Scientist: The starting design is a 65-residue helical minibinder against a DUF523 domain-containing protein from Bacillota.

Target: MKIGMSACLAGRNCKYNGKNNLNEKVMKQFENDKIILVCPEQLGGLDTPRIPCEIRSGRAVNREGTDVTEQFEQGADAAFELVKDCDLVVLQPRSPSCGASHVYDGTFSGKLVEGCGIFAKKCKMSNIPIMEAESEK

Starting design: MSREEREVLQAIADMKAAGFSPTQVSLAEEQFERVMKRLGEAEQRRRLRILLRIHRRMLRAAAAQ

Structure prediction before any mutation:
């Protein structure tokens, strides 16, 4: 199969804090598939490291109050062009770009709500199958 | 109901029974519903086979732990 994947799951240091979310179980599960890695936030022109963002009323807002929705949307469009022919996208949970079930609520307080990230929403609207990567614990 | 529909629904039920999170199960159910609602019969069958393959791979990976 052809698999789109959040780049941090493969060990790329593209998180807002410059770290990754390497998930060895996910990498093992798909080791024999063609993998296309995307970081929508980097593709949208956001730096690494960068000020963390949360979703508030459908918009991406960083901790300093700057609205970066345009960058998130541009990145989601670029990432979608790379994965639109994939059989599955494997996404990092709780991400303001990639979270497919829950996102932080925009208060920067650690509170999760039902919702999806800007890239995950685009994948859902196009009927690409989504798997959220579970933590390795 | 087609064979592919039954097999995908059974695979989702097997994911519940195997202890997959409510979030993972809800995503699988939502995707099945979109396929049935939005696609024509030939495209439904093709997409259901892909979903079944994905769910069976997830079940096998979980069982290997």
């Amino acid at each position: 199969m052809k698999i789109g994947m959040s780049a941090c799951l493969a060990g790329r240091n593209c998180k807002y804090n410059g770290k990754n979310n390497l998930n060895e179980k996910v990498m093992k599960q798909f080791e024999n598939d063609k993998i296309i890695l995307v970081c929508p936030e980097q593709l949208g022109g956001l730096d690494t490291p960068r000020i963390p963002c949360e979703i508030r009323s459908g918009r991406a807002v960083n901790r300093e109050g700057t609205d970066v929705t345009e960058q998130f949307e541009q990145g989601a469009d670029a990432a979608f062009e790379l994965v639109k022919d994939c059989d599955l996208v494997v996404l990092q949970p709780r991400s303001p770009s990639c979270g497919a079930s829950h996102v932080y609520d925009g208060t920067f307080s650690g509170k999760l709500v039902e919702g999806c990230g800007i890239f995950a929403k685009k994948c859902k609207m196009s009927n690409i199958p989504i798997m959220e990567a579970e933590s390795e614990k | 109901m087609s064979r592919e529909e039954r097999e995908v629904l059974q695979a989702i039920a097997d994911m519940k029974a195997a202890g997959f999170s409510p979030t993972q199960v809800s995503l699988a159910e939502e995707q099945f519903e979109r396929v049935m609602k939005r696609l024509g019969e030939a495209e439904q069958r093709r997409r259901l086979r892909i979903l079944l393959r994905i769910h069976r791979r997830m079940l096998r990976a979980a069982a290997a732990q």

How does it sit?

Colleague: Binder helix 2 runs along the target from Glu134, past Ala100, to Lys124 and Asn127. Helix 3 covers the target's nonpolar Pro129, Leu88 and Met1 and reaches Gln29 and Asp33. The structures, and every rise, fall or tie in rank, are computed estimates rather than measurements.

Scientist: What comes of swapping glutamine 24 and leucine 27 to isoleucine in binder helix 2?

Colleague: The design ranks lower. Gln24 hydrogen-bonds to target Glu134, and Leu27 rests against target Ala100 and Glu132. Isoleucine's side chain cannot hydrogen-bond and branches close to the backbone. Either could matter, but the variant has no reliable placement.

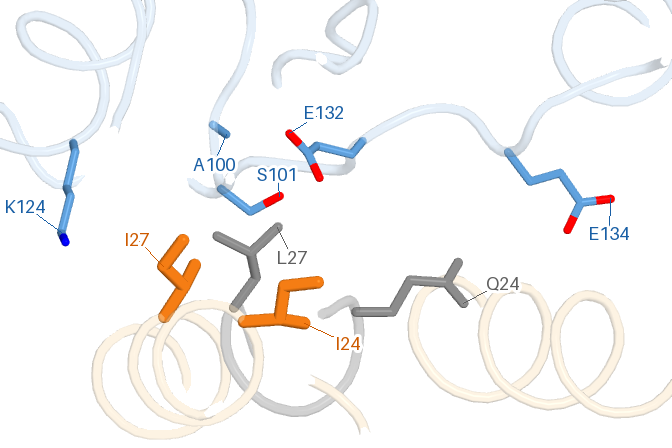
Glutamine 24 and leucine 27 to isoleucine near target Ala100, Glu132 and Glu134, with old side chains gray, new ones orange and target residues blue. Only one of the repeated predictions is pictured each time, with dashes for its possible hydrogen bonds; the text goes by what most predictions agree on, which may be fewer bonds.

Scientist: And alanine 61 to serine, in helix 3?

Colleague: The rank is about level. Ala61 lies against target Gln29, which serine only grazes. The hydroxyl seems to add nothing, and the starting sequence remains the working design.

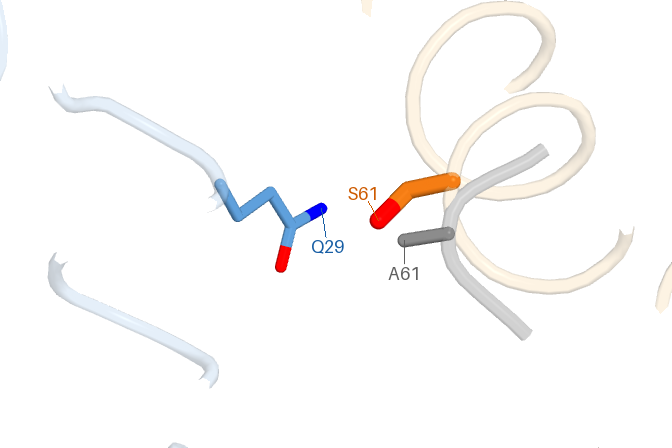
Alanine 61 to serine, beside target Gln29.

Scientist: What about glutamine 31 to phenylalanine with arginine 38 to lysine?

Colleague: It ranks about the same, so neither is kept. Phe31 gives up a hydrogen bond to the target's Ile130 backbone and lies across Asn127, Ile128 and Pro129. Lys38 retains arginine's bond to the target's Met125 backbone but loses contact with Asn127. Gains and losses may cancel.

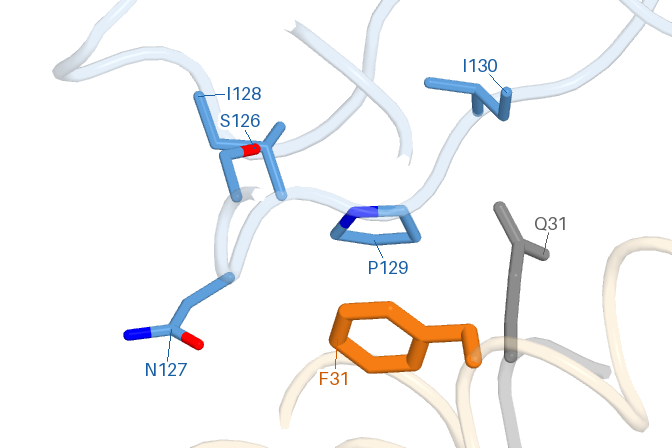
Glutamine 31 to phenylalanine, by target Asn127, Ile128, Pro129 and Ile130.

Scientist: Leucine 27 to lysine, plus arginine 38 to phenylalanine?

Colleague: That pair ranks lower, with no dependable docking. It puts a charge where leucine meets target Ala100 and removes the side chain bonding to the target's Met125 backbone. I can't separate the effects.

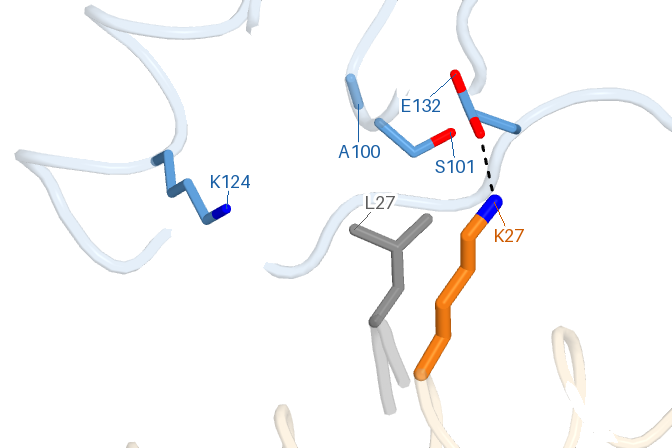
Leucine 27 to lysine, near target Ala100, Lys124 and Glu132.

Scientist: How does methionine 58 to serine do, in helix 3?

Colleague: It ranks higher and becomes the working design. Methionine presses against target Met131, whereas serine just brushes Met131 and Gln29. A small polar residue may let the helix settle more easily, though these contacts don't explain the gain.

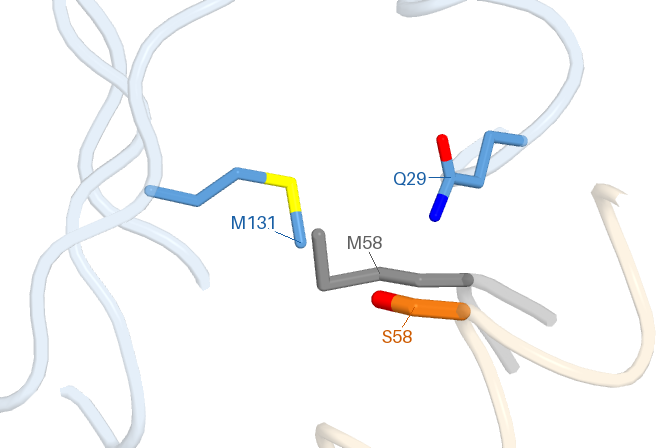
Methionine 58 to serine, with target Gln29 and Met131.

Scientist: Back in helix 2, what about arginine 34 to aspartate?

Colleague: Far lower. Arg34 leans on target Lys124 and hydrogen-bonds to its backbone despite their like charges. Aspartate looks complementary, yet the variant cannot be placed with confidence. Reach and hydrogen-bond donation probably matter more here than charge pairing.

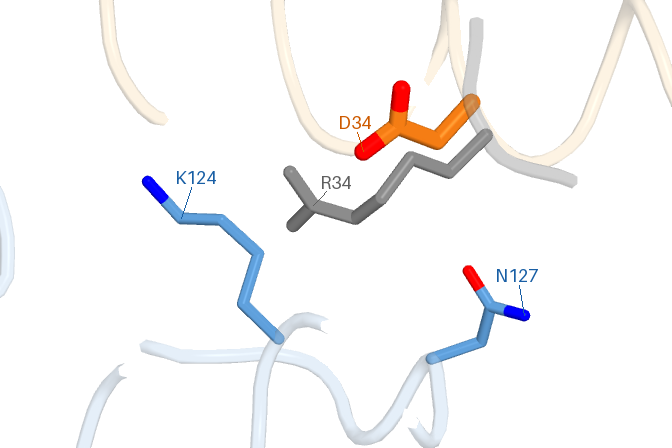
Arginine 34 to aspartate, near target Lys124 and Asn127.

Scientist: Next is leucine 39 to tryptophan, in a loop, with arginine 47 to tyrosine, in helix 3.

Colleague: This step ranks much lower. Leu39 skims target Asn127, and Arg47 sits against target Pro129. The bulky rings might crowd that target loop, but the variant's position is too uncertain to tell.

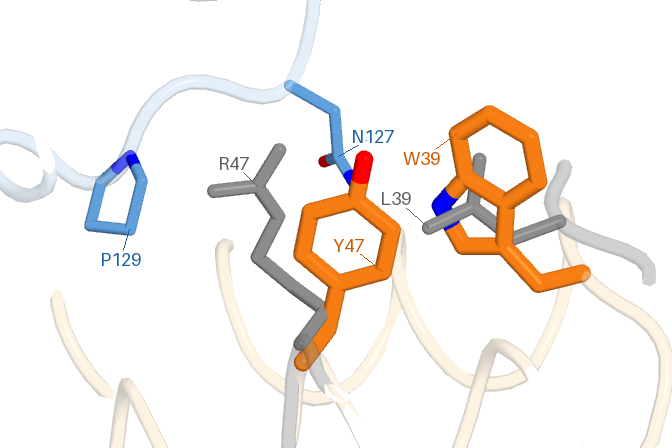
Leucine 39 to tryptophan and arginine 47 to tyrosine, by target Asn127 and Pro129.

Scientist: And isoleucine 54 to arginine with arginine 57 to aspartate?

Colleague: The design drops far lower and finds no convincing fit. Ile54 covers target Met1, Leu88 and Pro129, while Arg57 forms a salt bridge with target Asp33 and bonds to the Gln29 backbone. A charge on the nonpolar patch and an acid facing Asp33 are both plausible causes.

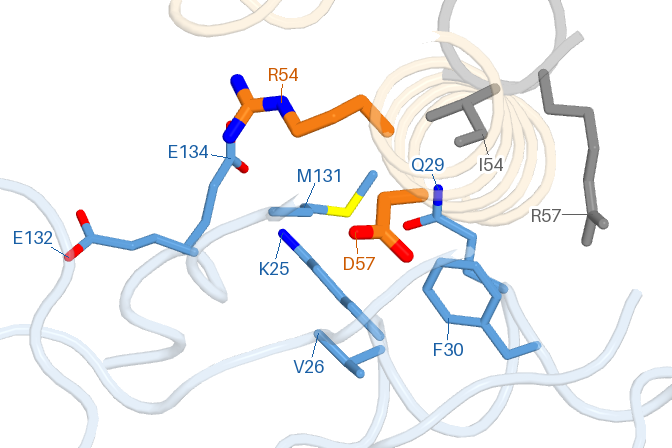
Isoleucine 54 to arginine and arginine 57 to aspartate, overlaid on the earlier pose near target Gln29, Phe30 and Met131.

Scientist: What if glutamate 30 and arginine 34 both go to aspartate?

Colleague: Again far lower, without a trustworthy pose. Shortening Glu30 could strain its salt bridge to target Lys124. But the swap at 34, which removes the bond to that lysine's backbone, is already costly alone, so this says little about position 30.

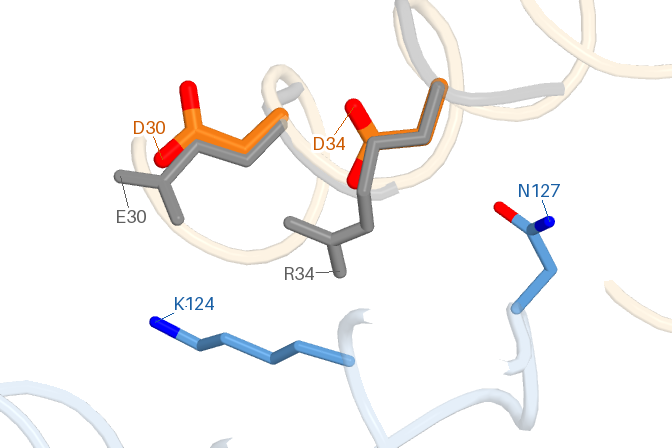
Glutamate 30 and arginine 34 to aspartate, near target Lys124 and Asn127.

Scientist: How about glutamine 24 to asparagine with arginine 47 to tyrosine?

Colleague: Together they rank higher, and both carry forward. Asn24 keeps the hydrogen bond to target Glu134 and adds one to the Glu132 backbone, so the shorter amide seems well suited. Tyr47 touches target Asn127 as well as Pro129. Elsewhere, binder Ser21 gains bonds to Glu134, binder Gln31 moves its bond from Ile130 to Asn127, and binder Arg34 leaves Lys124. This step alone cannot assign the credit.

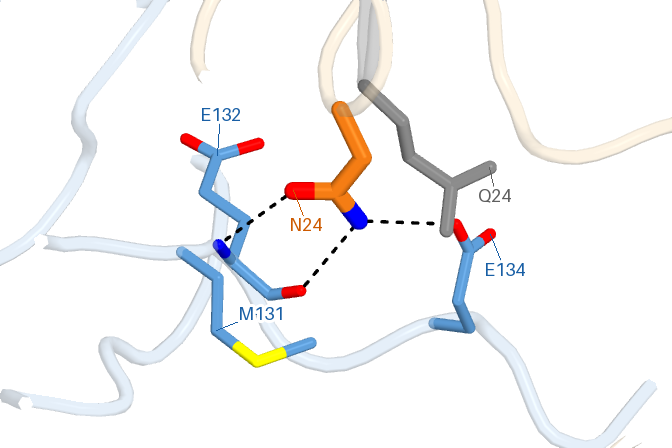
Glutamine 24 to asparagine, with target Met131, Glu132 and Glu134.

Scientist: Then tyrosine 47 back to arginine?

Colleague: Higher still, and it is kept. Arg47 trades the ring's packing for a hydrogen bond to the target's Asn127 backbone. Binder Thr23 gains a bond to target Ser101, while binder Leu27 and Gln31 shift onto target Ile130. With tyrosine gone, Asn24 stands out as the useful half of the previous step.

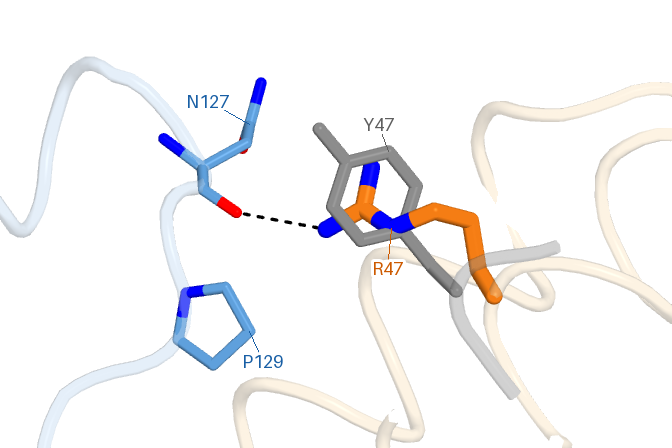
Tyrosine 47 to arginine, beside target Asn127 and Pro129.

Scientist: What does glutamine 31 to phenylalanine do alongside alanine 62 to lysine?

Colleague: The result ranks higher, and both join the working design. Phe31 again exchanges the bond to target Ile130 for broad contact with Asn127, Ile128 and Pro129, and binder Leu27 regains target Ala100, though binder Ile54 loses Pro129. Position 62 has no lasting target contact before or after. The ring is the likelier contributor, but it isn't isolated, and its earlier pairing only ties.

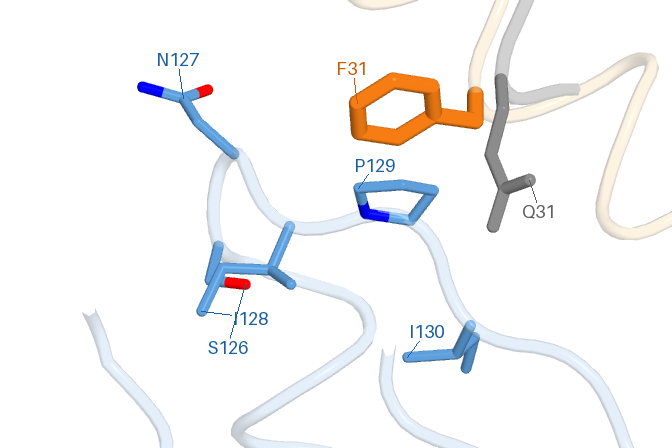
Glutamine 31 to phenylalanine, along target Ser126 through Ile130.

Scientist: Now leucine 27 to threonine and phenylalanine 31 to glutamate?

Colleague: They rank far lower, leaving the docking unresolved. Leu27 nestles against target Ala100, Ile130 and Met131, and Phe31 covers the neighboring loop. A small polar group and an acid probably replace that nonpolar surface poorly.

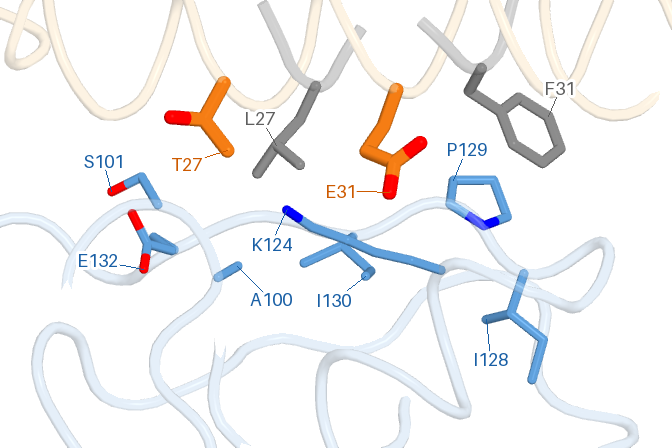
Leucine 27 to threonine and phenylalanine 31 to glutamate, near target Ala100, Pro129 and Ile130.

Scientist: Leucine 27 to proline, with isoleucine 50 to methionine?

Colleague: Much lower too, and no clear pose emerges. Proline would sacrifice leucine's packing and probably distort helix 2. Ile50, in helix 3, hardly reaches target Asp87, so I suspect the proline, though methionine may contribute.

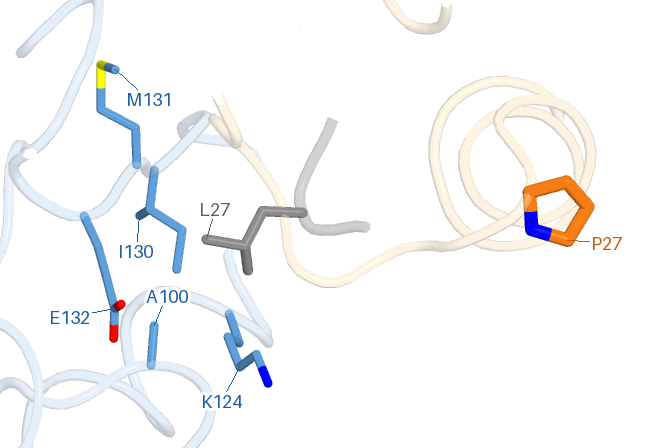
Leucine 27 to proline, overlaid on the earlier pose near target Ala100, Ile130 and Met131.

Scientist: What about isoleucine 54 to asparagine and arginine 57 to methionine?

Colleague: This variant ranks far lower, and its placement is uncertain. Asparagine is polar where isoleucine meets target Met1 and Leu88. Methionine can supply neither arginine's salt bridge to target Asp33 nor its bond to Gln29. Either change could be responsible.

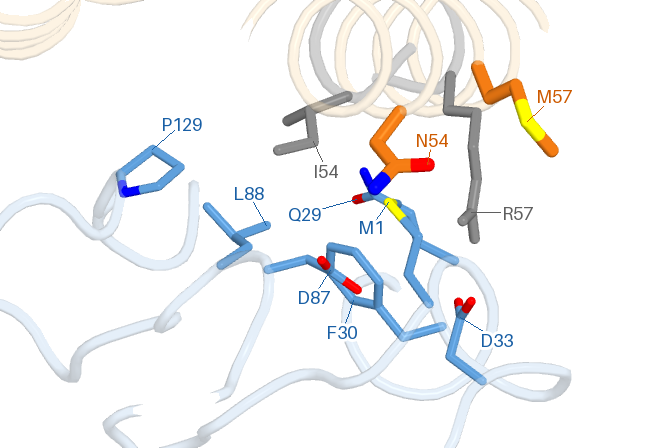
Isoleucine 54 to asparagine and arginine 57 to methionine, overlaid on the earlier pose near target Met1, Asp33 and Leu88.

Scientist: In the binder's loops, methionine 1 to asparagine and phenylalanine 20 to histidine?

Colleague: Those send it far lower. Binder position 1 has no stable target contact either way. Phe20 lies against target Glu134, which histidine scarcely meets, and binder Ser21 and Asn24 lose side-chain bonds to that glutamate. Phenylalanine may help hold this polar network in place.

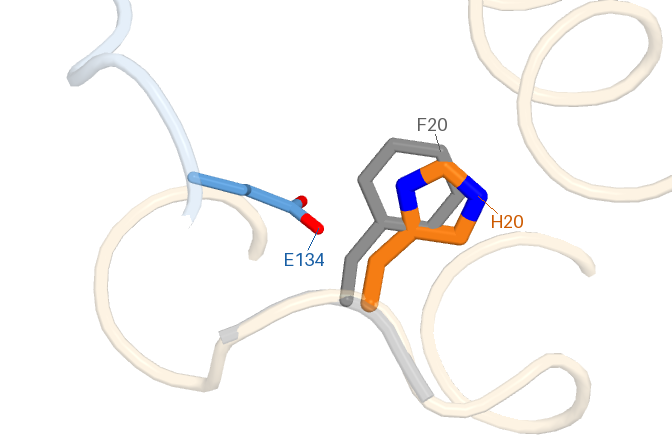
Phenylalanine 20 to histidine, beside target Glu134.

Scientist: And arginine 38 to alanine with leucine 51 to methionine?

Colleague: It ranks lower. Arg38 lightly touches target Met125 and Asn127, and Leu51 rests on target Pro129. Neither replacement holds a contact, and binder Arg47 loses its bond to Asn127, suggesting a poorer fit around that loop.

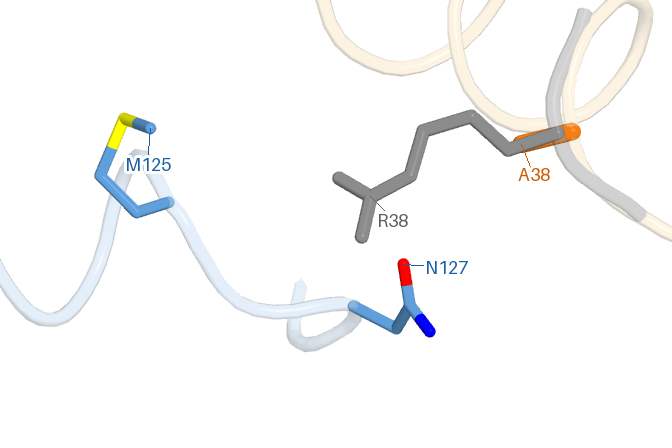
Arginine 38 to alanine, near target Met125 and Asn127.

Scientist: Arginine 34 to aspartate, with isoleucine 54 to tyrosine?

Colleague: The pair ranks far lower. Tyr54 keeps target Met1 and Leu88 and adds Phe30 and Met131, but Asp34 loses the bond to the target's Lys124 backbone. Binder Glu30 regains its salt bridge, while binder Ser21 and Thr23 lose hydrogen bonds to target Glu134 and Ser101. Since aspartate is harmful alone, tyrosine's own effect stays unknown.

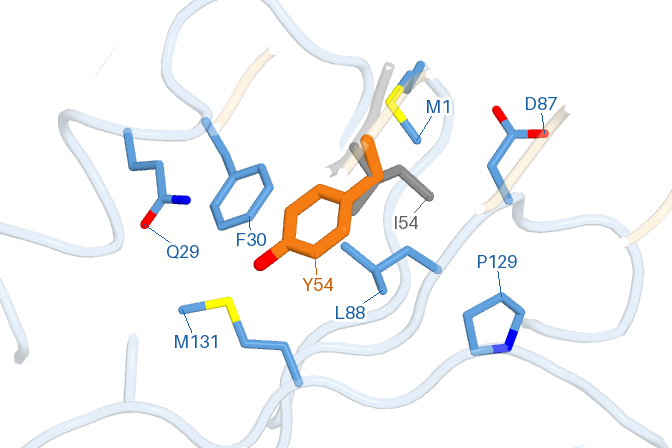
Isoleucine 54 to tyrosine, among target Met1, Phe30, Leu88 and Met131.

Scientist: Which design is best overall?

Colleague: The one carrying glutamine 24 to asparagine, glutamine 31 to phenylalanine, methionine 58 to serine and alanine 62 to lysine. It ranks far higher than the start, with a confidently predicted interface.

Its sequence is: MSREEREVLQAIADMKAAGFSPTNVSLAEEFFERVMKRLGEAEQRRRLRILLRIHRRSLRAKAAQ

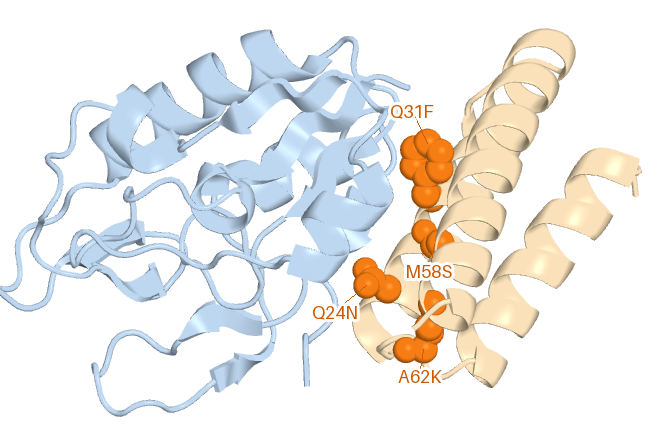
The whole final complex, with the target pale blue, the binder pale orange and side chains that differ from the start as orange spheres.

Scientist: So what does this target want from a binder?

Colleague: The predictions favor short hydrogen-bonding side chains, binder Ser21, Thr23 and Asn24, facing target Glu134, Glu132 and Ser101, with binder Phe20 alongside. In the middle they favor nonpolar ones, binder Leu27, Phe31, Leu51 and Ile54, over target Ala100, Ile130, Pro129, Leu88 and Met1. Long hydrogen-bond donors, binder Arg34, Arg47 and Arg57, reach the target backbone at Lys124, Asn127 and Gln29, with Arg57 also pairing with Asp33. At binder position 58 they prefer a small serine, which bonds to target Gln29 in the final model.

They disfavor aspartate at 34, however inviting the nearby lysine looks. On the less certain evidence of paired swaps, they also argue against replacing Phe20, Leu27 or Arg57, placing an acid at 31, or putting asparagine or arginine at 54.